# Editing a minibinder against bacteriophage lambda replication protein O

The target, a lambda replication protein O N-terminal domain-containing protein: MAYTKIENKILDKILTSNFTKRQLKILLFIIRFSYGLGRKYAVLKKRDFYFTGILPYYVEEELKKLILRGVIKWNPKLGISWINRNLKEWVDKGQKVDLFKG

The starting binder, 93 residues long: GIEEFRKQAREVYAAAQKTLAEADAVLKKLATTMDPKGHAEYAEFFGMMREEFDTSLAQAEASGDEEEAEQLLALMQDSYGIMRFALARLQEQ

Folding the sequences together gives this model.
């Protein structure tokens, strides 16, 4: 396939959420190897993420953060990850803090 | 030819439907004993697998390109293996 199909609502949510450069690269990597293959999940071992250029320690740390924020699901025993399509579950720490303080 | 790949795709699809039924039964049995978040994640994963097999079979049936049908069959066979592995892990819960 010469292209990747993804729902605009997922792209819009990513665009309006606060993510670090590393987190964005991880999300793009998961999208590429899930939706880019016509699947909604990616079969990726931890070391496959090294192709992003992110150091191994930071890959694991950023994945844990994305899981805790509800952005992705990951089962390391299966080597399977996917974007959480229940967008209401995504925690946007920056917006939450500003709204309650503002 | 292309019809042989389509026939094999139908066979993989039938096996996948049986495995998905097994997964549903195991998830039902584990509904009150398994960690609710883990349970929901497995249910979501098997749901995505069900959608994938439905889509892949439809594409294999509609394809007029022998190479594309062969690639779809290979993807379905790979996905079937993934699903069998996931079911085994779920049964260990």
């Amino acid at each position: 396939m010469a292209y990747t199909k993804i729902e605009n609502k997922i792209l819009d949510k990513i665009l309006t959420s606060n993510f670090t450069k590393r987190q964005l690269k991880i999300l793009l990597f998961i999208i590429r190897f899930s939706y880019g293959l016509g699947r909604k999940y990616a079969v990726l071992k931890k070391r496959d993420f090294y192709f992003t250029g992110i150091l191994p320690y930071y890959v694991e740390e950023e994945l844990k953060k994305l899981i805790l924020r509800g952005v992705i699901k990951w089962n390391p025993k299966l080597g399977i990850s996917w974007i959480n399509r229940n967008l209401k579950e995504w925690v946007d720490k920056g917006q939450k803090v500003d709204l309650f303080k503002g | 030819g292309i019809e042989e790949f389509r026939k094999q795709a139908r066979e993989v699809y039938a096996a996948a439907q049986k495995t998905l039924a097994e997964a549903d039964a195991v998830l039902k049995k584990l509904a009150t004993t398994m960690d609710p978040k883990g349970h929901a994640e497995y249910a979501e994963f098997f749901g995505m697998m069900r959608e994938e097999f439905d889509t892949s079979l439809a594409q294999a049936e509609a394809s007029g390109d022998e190479e594309e049908a062969e690639q779809l069959l290979a993807l379905m066979q790979d996905s079937y293996g993934i699903m069998r592995f996931a079911l085994a892990r779920l049964q260990e819960q």

The site spans target strand residues K73, I80 and W82 and loop residues R39, K40, Y41 and L78. Binder helix 2 lies across most of this hydrophobic and basic surface, while helix 3 meets target R39 and L78. All structures and binding outcomes here are computational estimates, not measurements. Each candidate is made from the incumbent, the best design so far, and compared with it.

## E52->A

Can alanine replace this helix 2 glutamate?

Result: Predicted binding is greatly reduced. Binder E52 forms a salt bridge with target R39 and a hydrogen bond with target Y41. Alanine can make neither, which may explain why the candidate cannot be placed reliably.

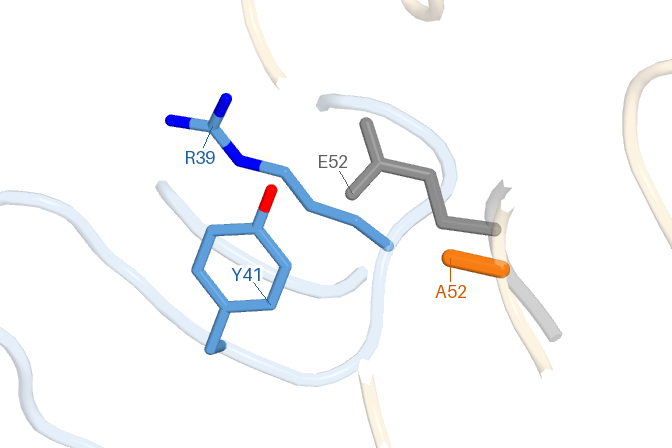
E52->A beside target R39 and Y41, with the old side chain gray, the new one orange and target residues blue. Each close-up shows one of several predicted models, with close polar atoms joined by dashes; the discussion ignores those that don't recur across predictions.

## M48->L

What follows when a helix 2 methionine becomes leucine?

Result: The edit is predicted to strengthen binding and is carried forward. Leucine keeps methionine's contacts with target K40, Y41 and W82, and binder I82 now reaches target Y41. A less flexible hydrophobic side chain may settle here more easily.

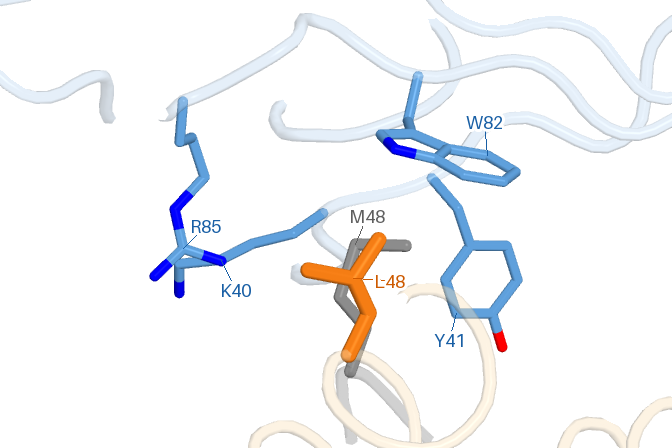
M48->L with target K40, Y41, W82 and R85.

## L75->Y

How does tyrosine fare at this helix 3 position?

Result: It is predicted to weaken binding sharply. The incumbent's leucine rests against target R39, whereas the candidate has no dependable binding mode. The ring may be too bulky beside this target loop.

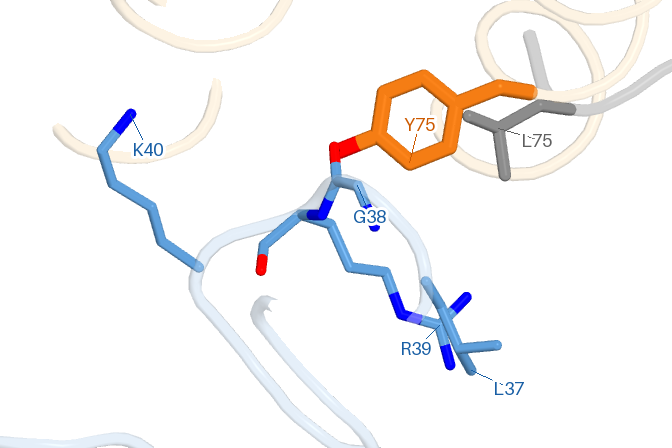
L75->Y near target L37, G38, R39 and K40.

## R89->F

What does trading a helix 3 charge for a ring do?

Result: Predicted binding is essentially unchanged, so R89 stays. Phenylalanine keeps the contact with target L78 and adds target K77. Binder Y42 gains a hydrogen bond to target N75 while binder I82 leaves target Y41, changes that may cancel.

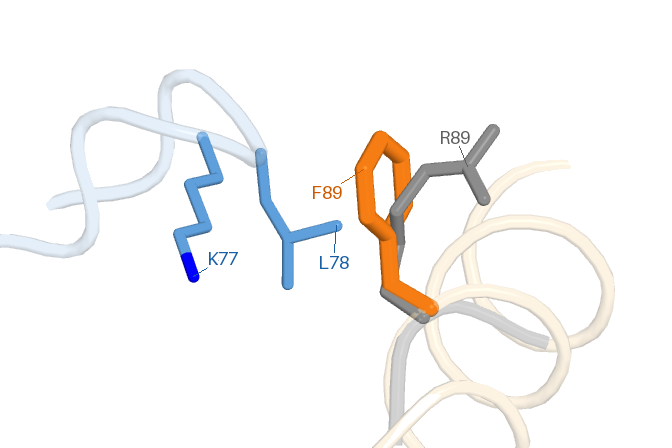
R89->F beside target K77 and L78.

## E52->D

Does the length of this acid matter?

Result: Predicted binding is improved, and D52 joins the incumbent. Glutamate bonded to target R39 and Y41. Aspartate still touches target R39 but forms a salt bridge with target K40 and a hydrogen bond to its backbone, plausibly a firmer anchor. Binder L75 gains target G38, while binder L48 loses target Y41.

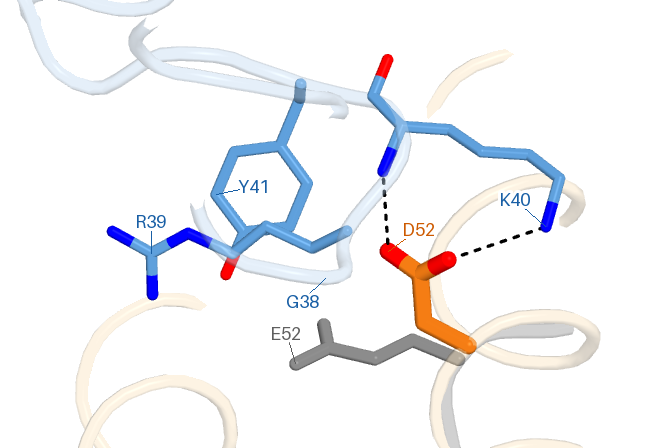
E52->D with target G38, R39, K40 and Y41.

## E41->L/A86->V

What comes of adding hydrophobic bulk to helices 2 and 3 together?

Result: The pair is predicted to strengthen binding, and both edits are kept. Binder E41 only grazed target K73 and W82; leucine lies against them and target N75. Valine, like alanine, contacts target L78. Better packing may outweigh binder L75 and S79 losing target R39, but neither edit can be credited alone.

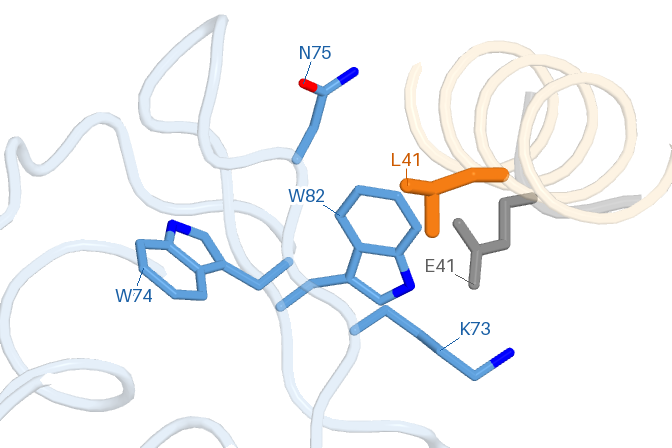
E41->L among target K73, W74, N75 and W82.

## L48->N

Can a polar side chain of similar size stand in for this leucine?

Result: Predicted binding falls steeply, and no convincing complex emerges. Binder L48 sits against target K40 and W82, and an amide probably suits the lysine's hydrocarbon stem and the tryptophan ring poorly.

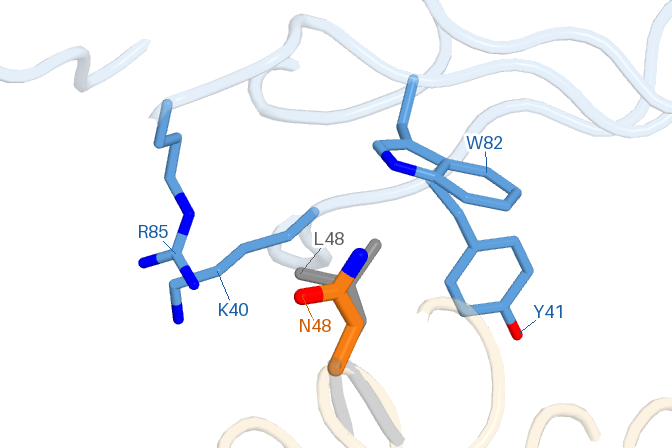
L48->N, overlaid on the incumbent's pose, with target K40, Y41 and W82.

## D52->W

How does tryptophan compare with aspartate here?

Result: It is predicted to weaken binding greatly, leaving the binder's placement uncertain. Tryptophan cannot reproduce aspartate's salt bridge and backbone hydrogen bond with target K40, and may also crowd the loop.

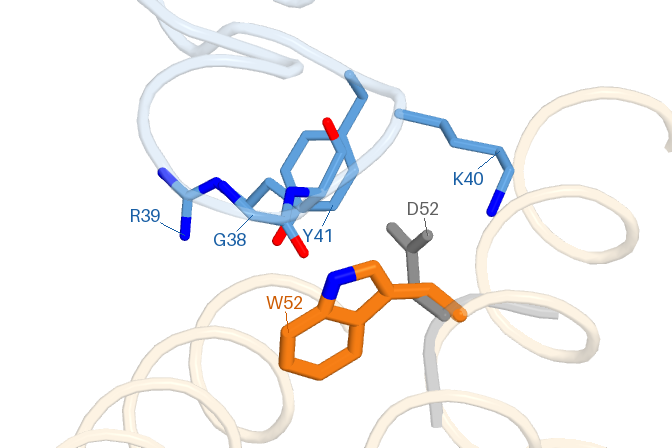
D52->W, overlaid on the incumbent's pose, with target R39, K40 and Y41.

## L48->E

What happens with an acid at binder position 48, near target K40?

Result: Predicted binding is much reduced. The modelled binder adopts a different pose, in which glutamate pairs with target R47 instead of covering target K40 and W82. As with asparagine, this suggests the position needs hydrophobic packing.

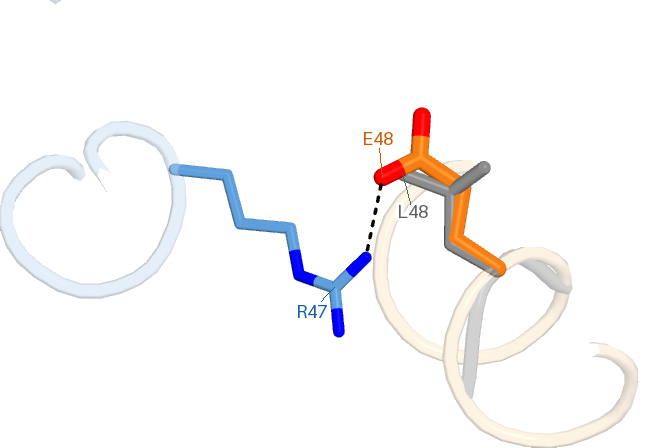
L48->E beside target R47, with the incumbent overlaid on the new pose.

## M49->W/D78->Y

What is the effect of a new aromatic residue on each contacting helix?

Result: Together they are predicted to weaken binding severely, with no trustworthy pose. In the incumbent, M49 touches target Y41 and D78 forms a salt bridge with target R39. Added bulk or lost charge could be responsible; this candidate cannot separate them.

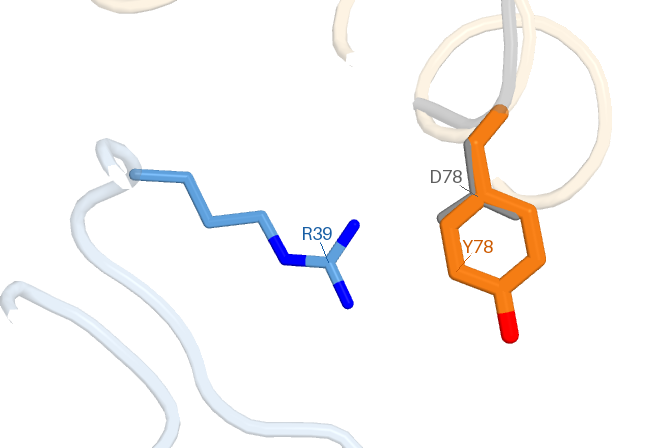
D78->Y, overlaid on the incumbent's pose, with target R39.

## L75->N

Does asparagine suit binder position 75?

Result: Predicted binding is reduced. Leucine lies against target G38, whereas asparagine only brushes target L37. The loss of nonpolar contact with the loop is a likely cause.

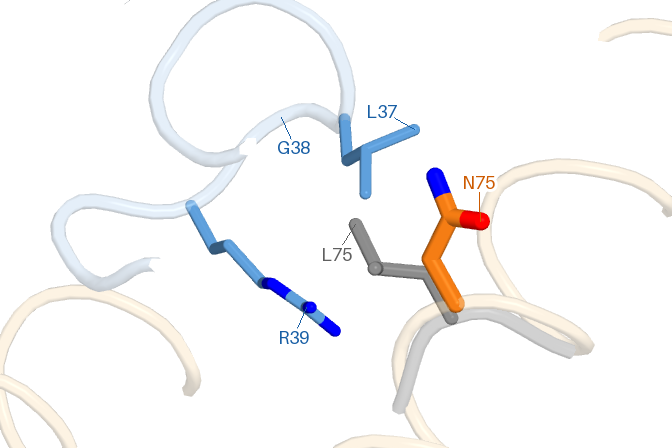
L75->N near target L37, G38 and R39.

## M49->W

What does this helix 2 tryptophan do on its own?

Result: Alone, it is enough to reduce predicted binding greatly, so the effect of D78->Y remains unknown. Tryptophan keeps methionine's contact with target Y41 and adds a hydrogen bond to it, and binder S79 bonds to target R39. Binder I82 loses target Y41, perhaps through crowding, but the contacts hardly explain so large a drop.

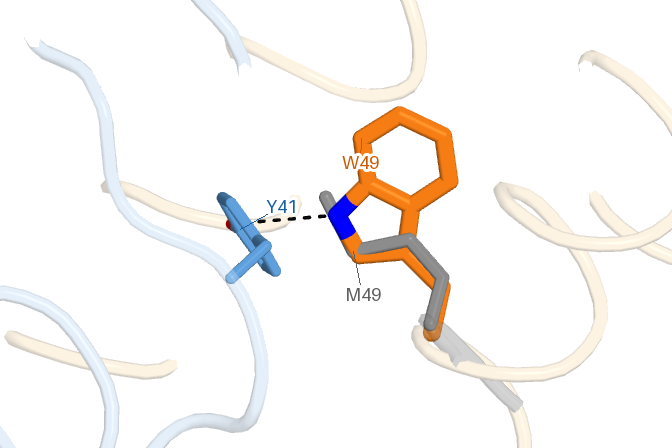
M49->W beside target Y41.

## E44->Q/L75->W

How does an amide on helix 2 combine with a large ring on helix 3?

Result: This candidate is predicted to weaken binding. Glutamine stays against target W82 but loses glutamate's salt bridge with target K73. Tryptophan keeps target G38 and adds target L37. The missing charge pair may matter, though either edit could be responsible.

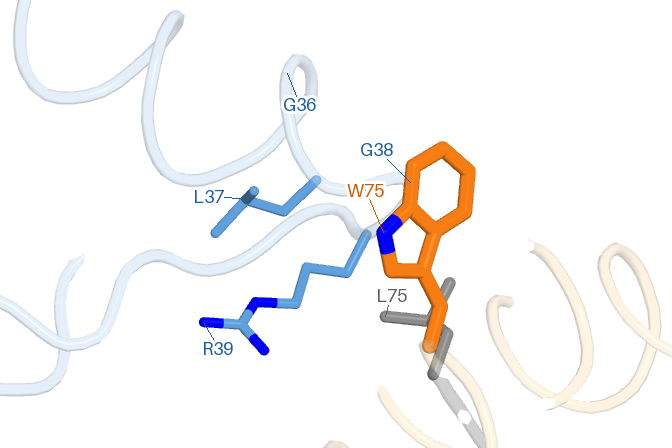
L75->W with target G36, L37, G38 and R39.

## E44->R/S79->T

What if that charge is reversed while a helix 3 serine gains a methyl group?

Result: Predicted binding drops sharply, and the complex cannot be modelled with confidence. In the incumbent, E44 pairs with target K73 and S79 hydrogen-bonds to target Y41. Repulsion between arginine and the target lysine is plausible, but threonine's share is unknown.

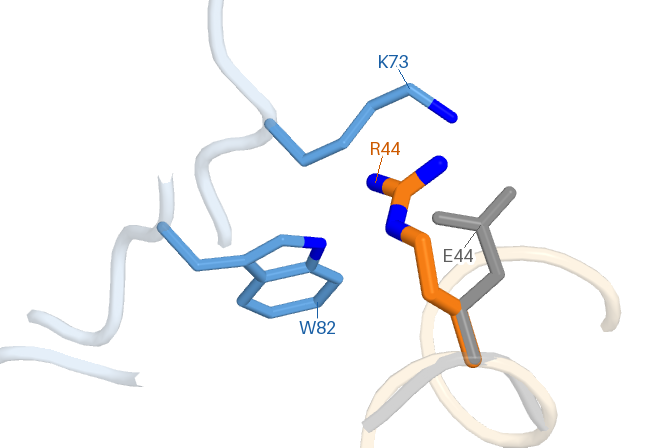
E44->R, overlaid on the incumbent's pose, with target K73 and W82.

## F45->L

Does this central helix 2 position need its ring?

Result: Leucine is predicted to strengthen binding, and the candidate becomes the incumbent. It contacts target Y41, I80 and W82, just as phenylalanine did. Binder L75 regains target R39, and binder S79 moves its hydrogen bond from target Y41 to R39. The smaller side chain may let the helices seat better.

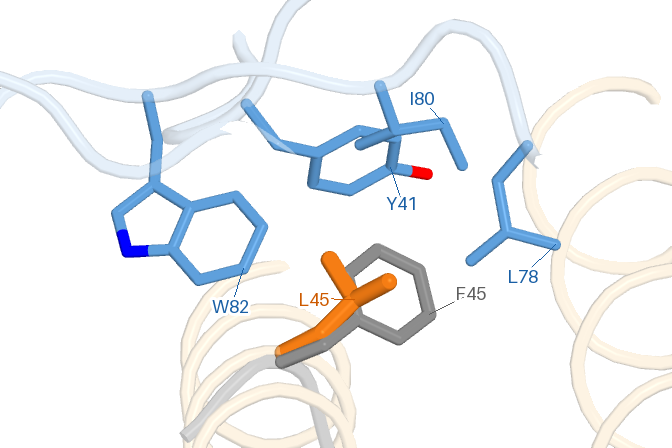
F45->L among target Y41, L78, I80 and W82.

## Y42->Q

Can glutamine take over from this helix 2 tyrosine?

Result: Predicted binding is about the same, and Y42 is retained. Tyrosine leans on target L78, while glutamine only skims target N75 and L78. Binder L41 picks up target N75, possibly compensating.

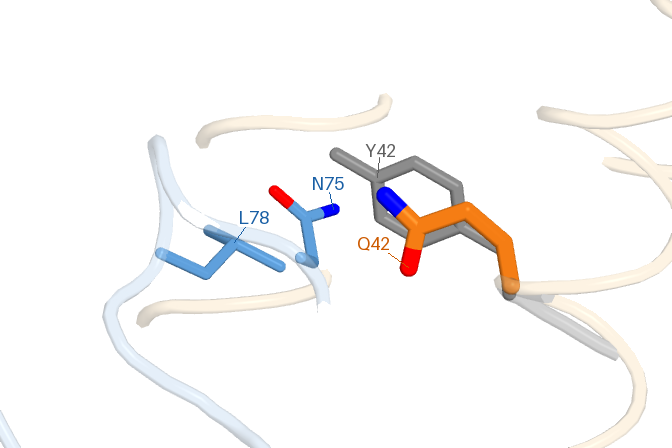
Y42->Q near target N75 and L78.

## L41->D

How does a short acid do at binder position 41?

Result: Predicted binding holds roughly level, so L41 stays. Aspartate still touches target W82 and replaces leucine's packing against target K73 with a salt bridge, apparently an even trade.

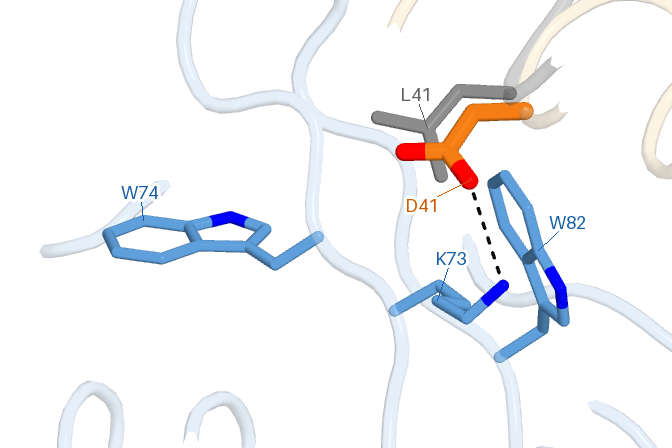
L41->D with target K73, W74 and W82.

## Y42->W

What does a larger ring at binder position 42 bring?

Result: Predicted binding is effectively unchanged, and the incumbent stands. Either ring rests on target L78, and the extra surface finds no new partner.

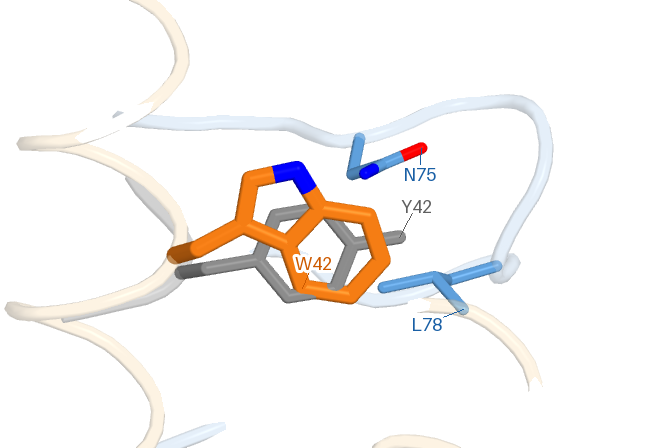
Y42->W beside target N75 and L78.

## S79->M

How does methionine compare with this helix 3 serine?

Result: There is little change in predicted binding, and the edit is not kept. Serine's hydrogen bond to target R39 gives way to packing against that residue, while binder L75 loses touch with it. Gain and loss seem to balance.

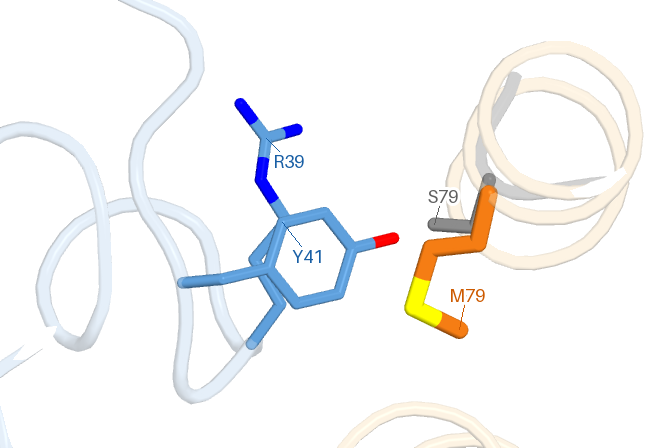
S79->M with target R39 and Y41.

## The final design

The best design overall carries E41->L/F45->L/M48->L/E52->D/A86->V, and its predicted binding is greatly improved over the start, with a confidently modelled interface.

Its sequence: GIEEFRKQAREVYAAAQKTLAEADAVLKKLATTMDPKGHALYAELFGLMREDFDTSLAQAEASGDEEEAEQLLALMQDSYGIMRFVLARLQEQ

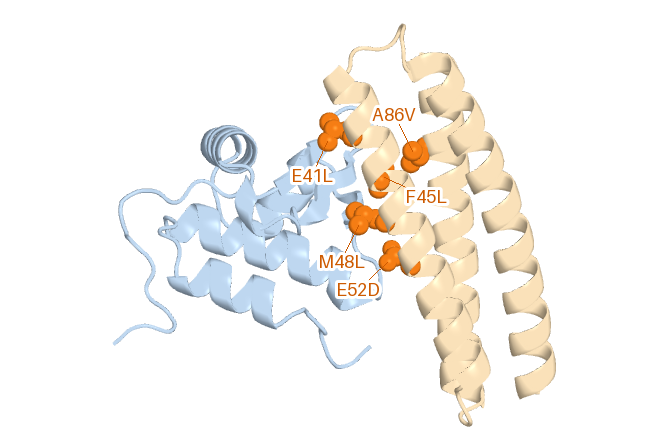
The final complex, with the target pale blue, the binder pale orange and side chains that differ from the start as orange spheres.

## What this target wants

The predictions favor medium-sized hydrophobic side chains at the center of helix 2: binder L45, L48 and M49, which together cover target K40, Y41, I80 and W82. Around them, acids meet the target's basic residues. Aspartate is the preferred residue tried at binder position 52, where it holds the side chain and backbone of target K40. Binder E44, E51 and D78 also form salt bridges, though no candidate isolates their contributions.

On helix 3, leucine is favored at position 75, against target G38 and R39, while binder F85, V86 and R89 gather around target L78. Binder positions 41, 42, 79 and 89 tolerate quite different side chains with little predicted change.

The predictions argue against polar or charged residues at binder position 48, removing the acid at 52, tryptophan at 49, and tyrosine or asparagine at 75.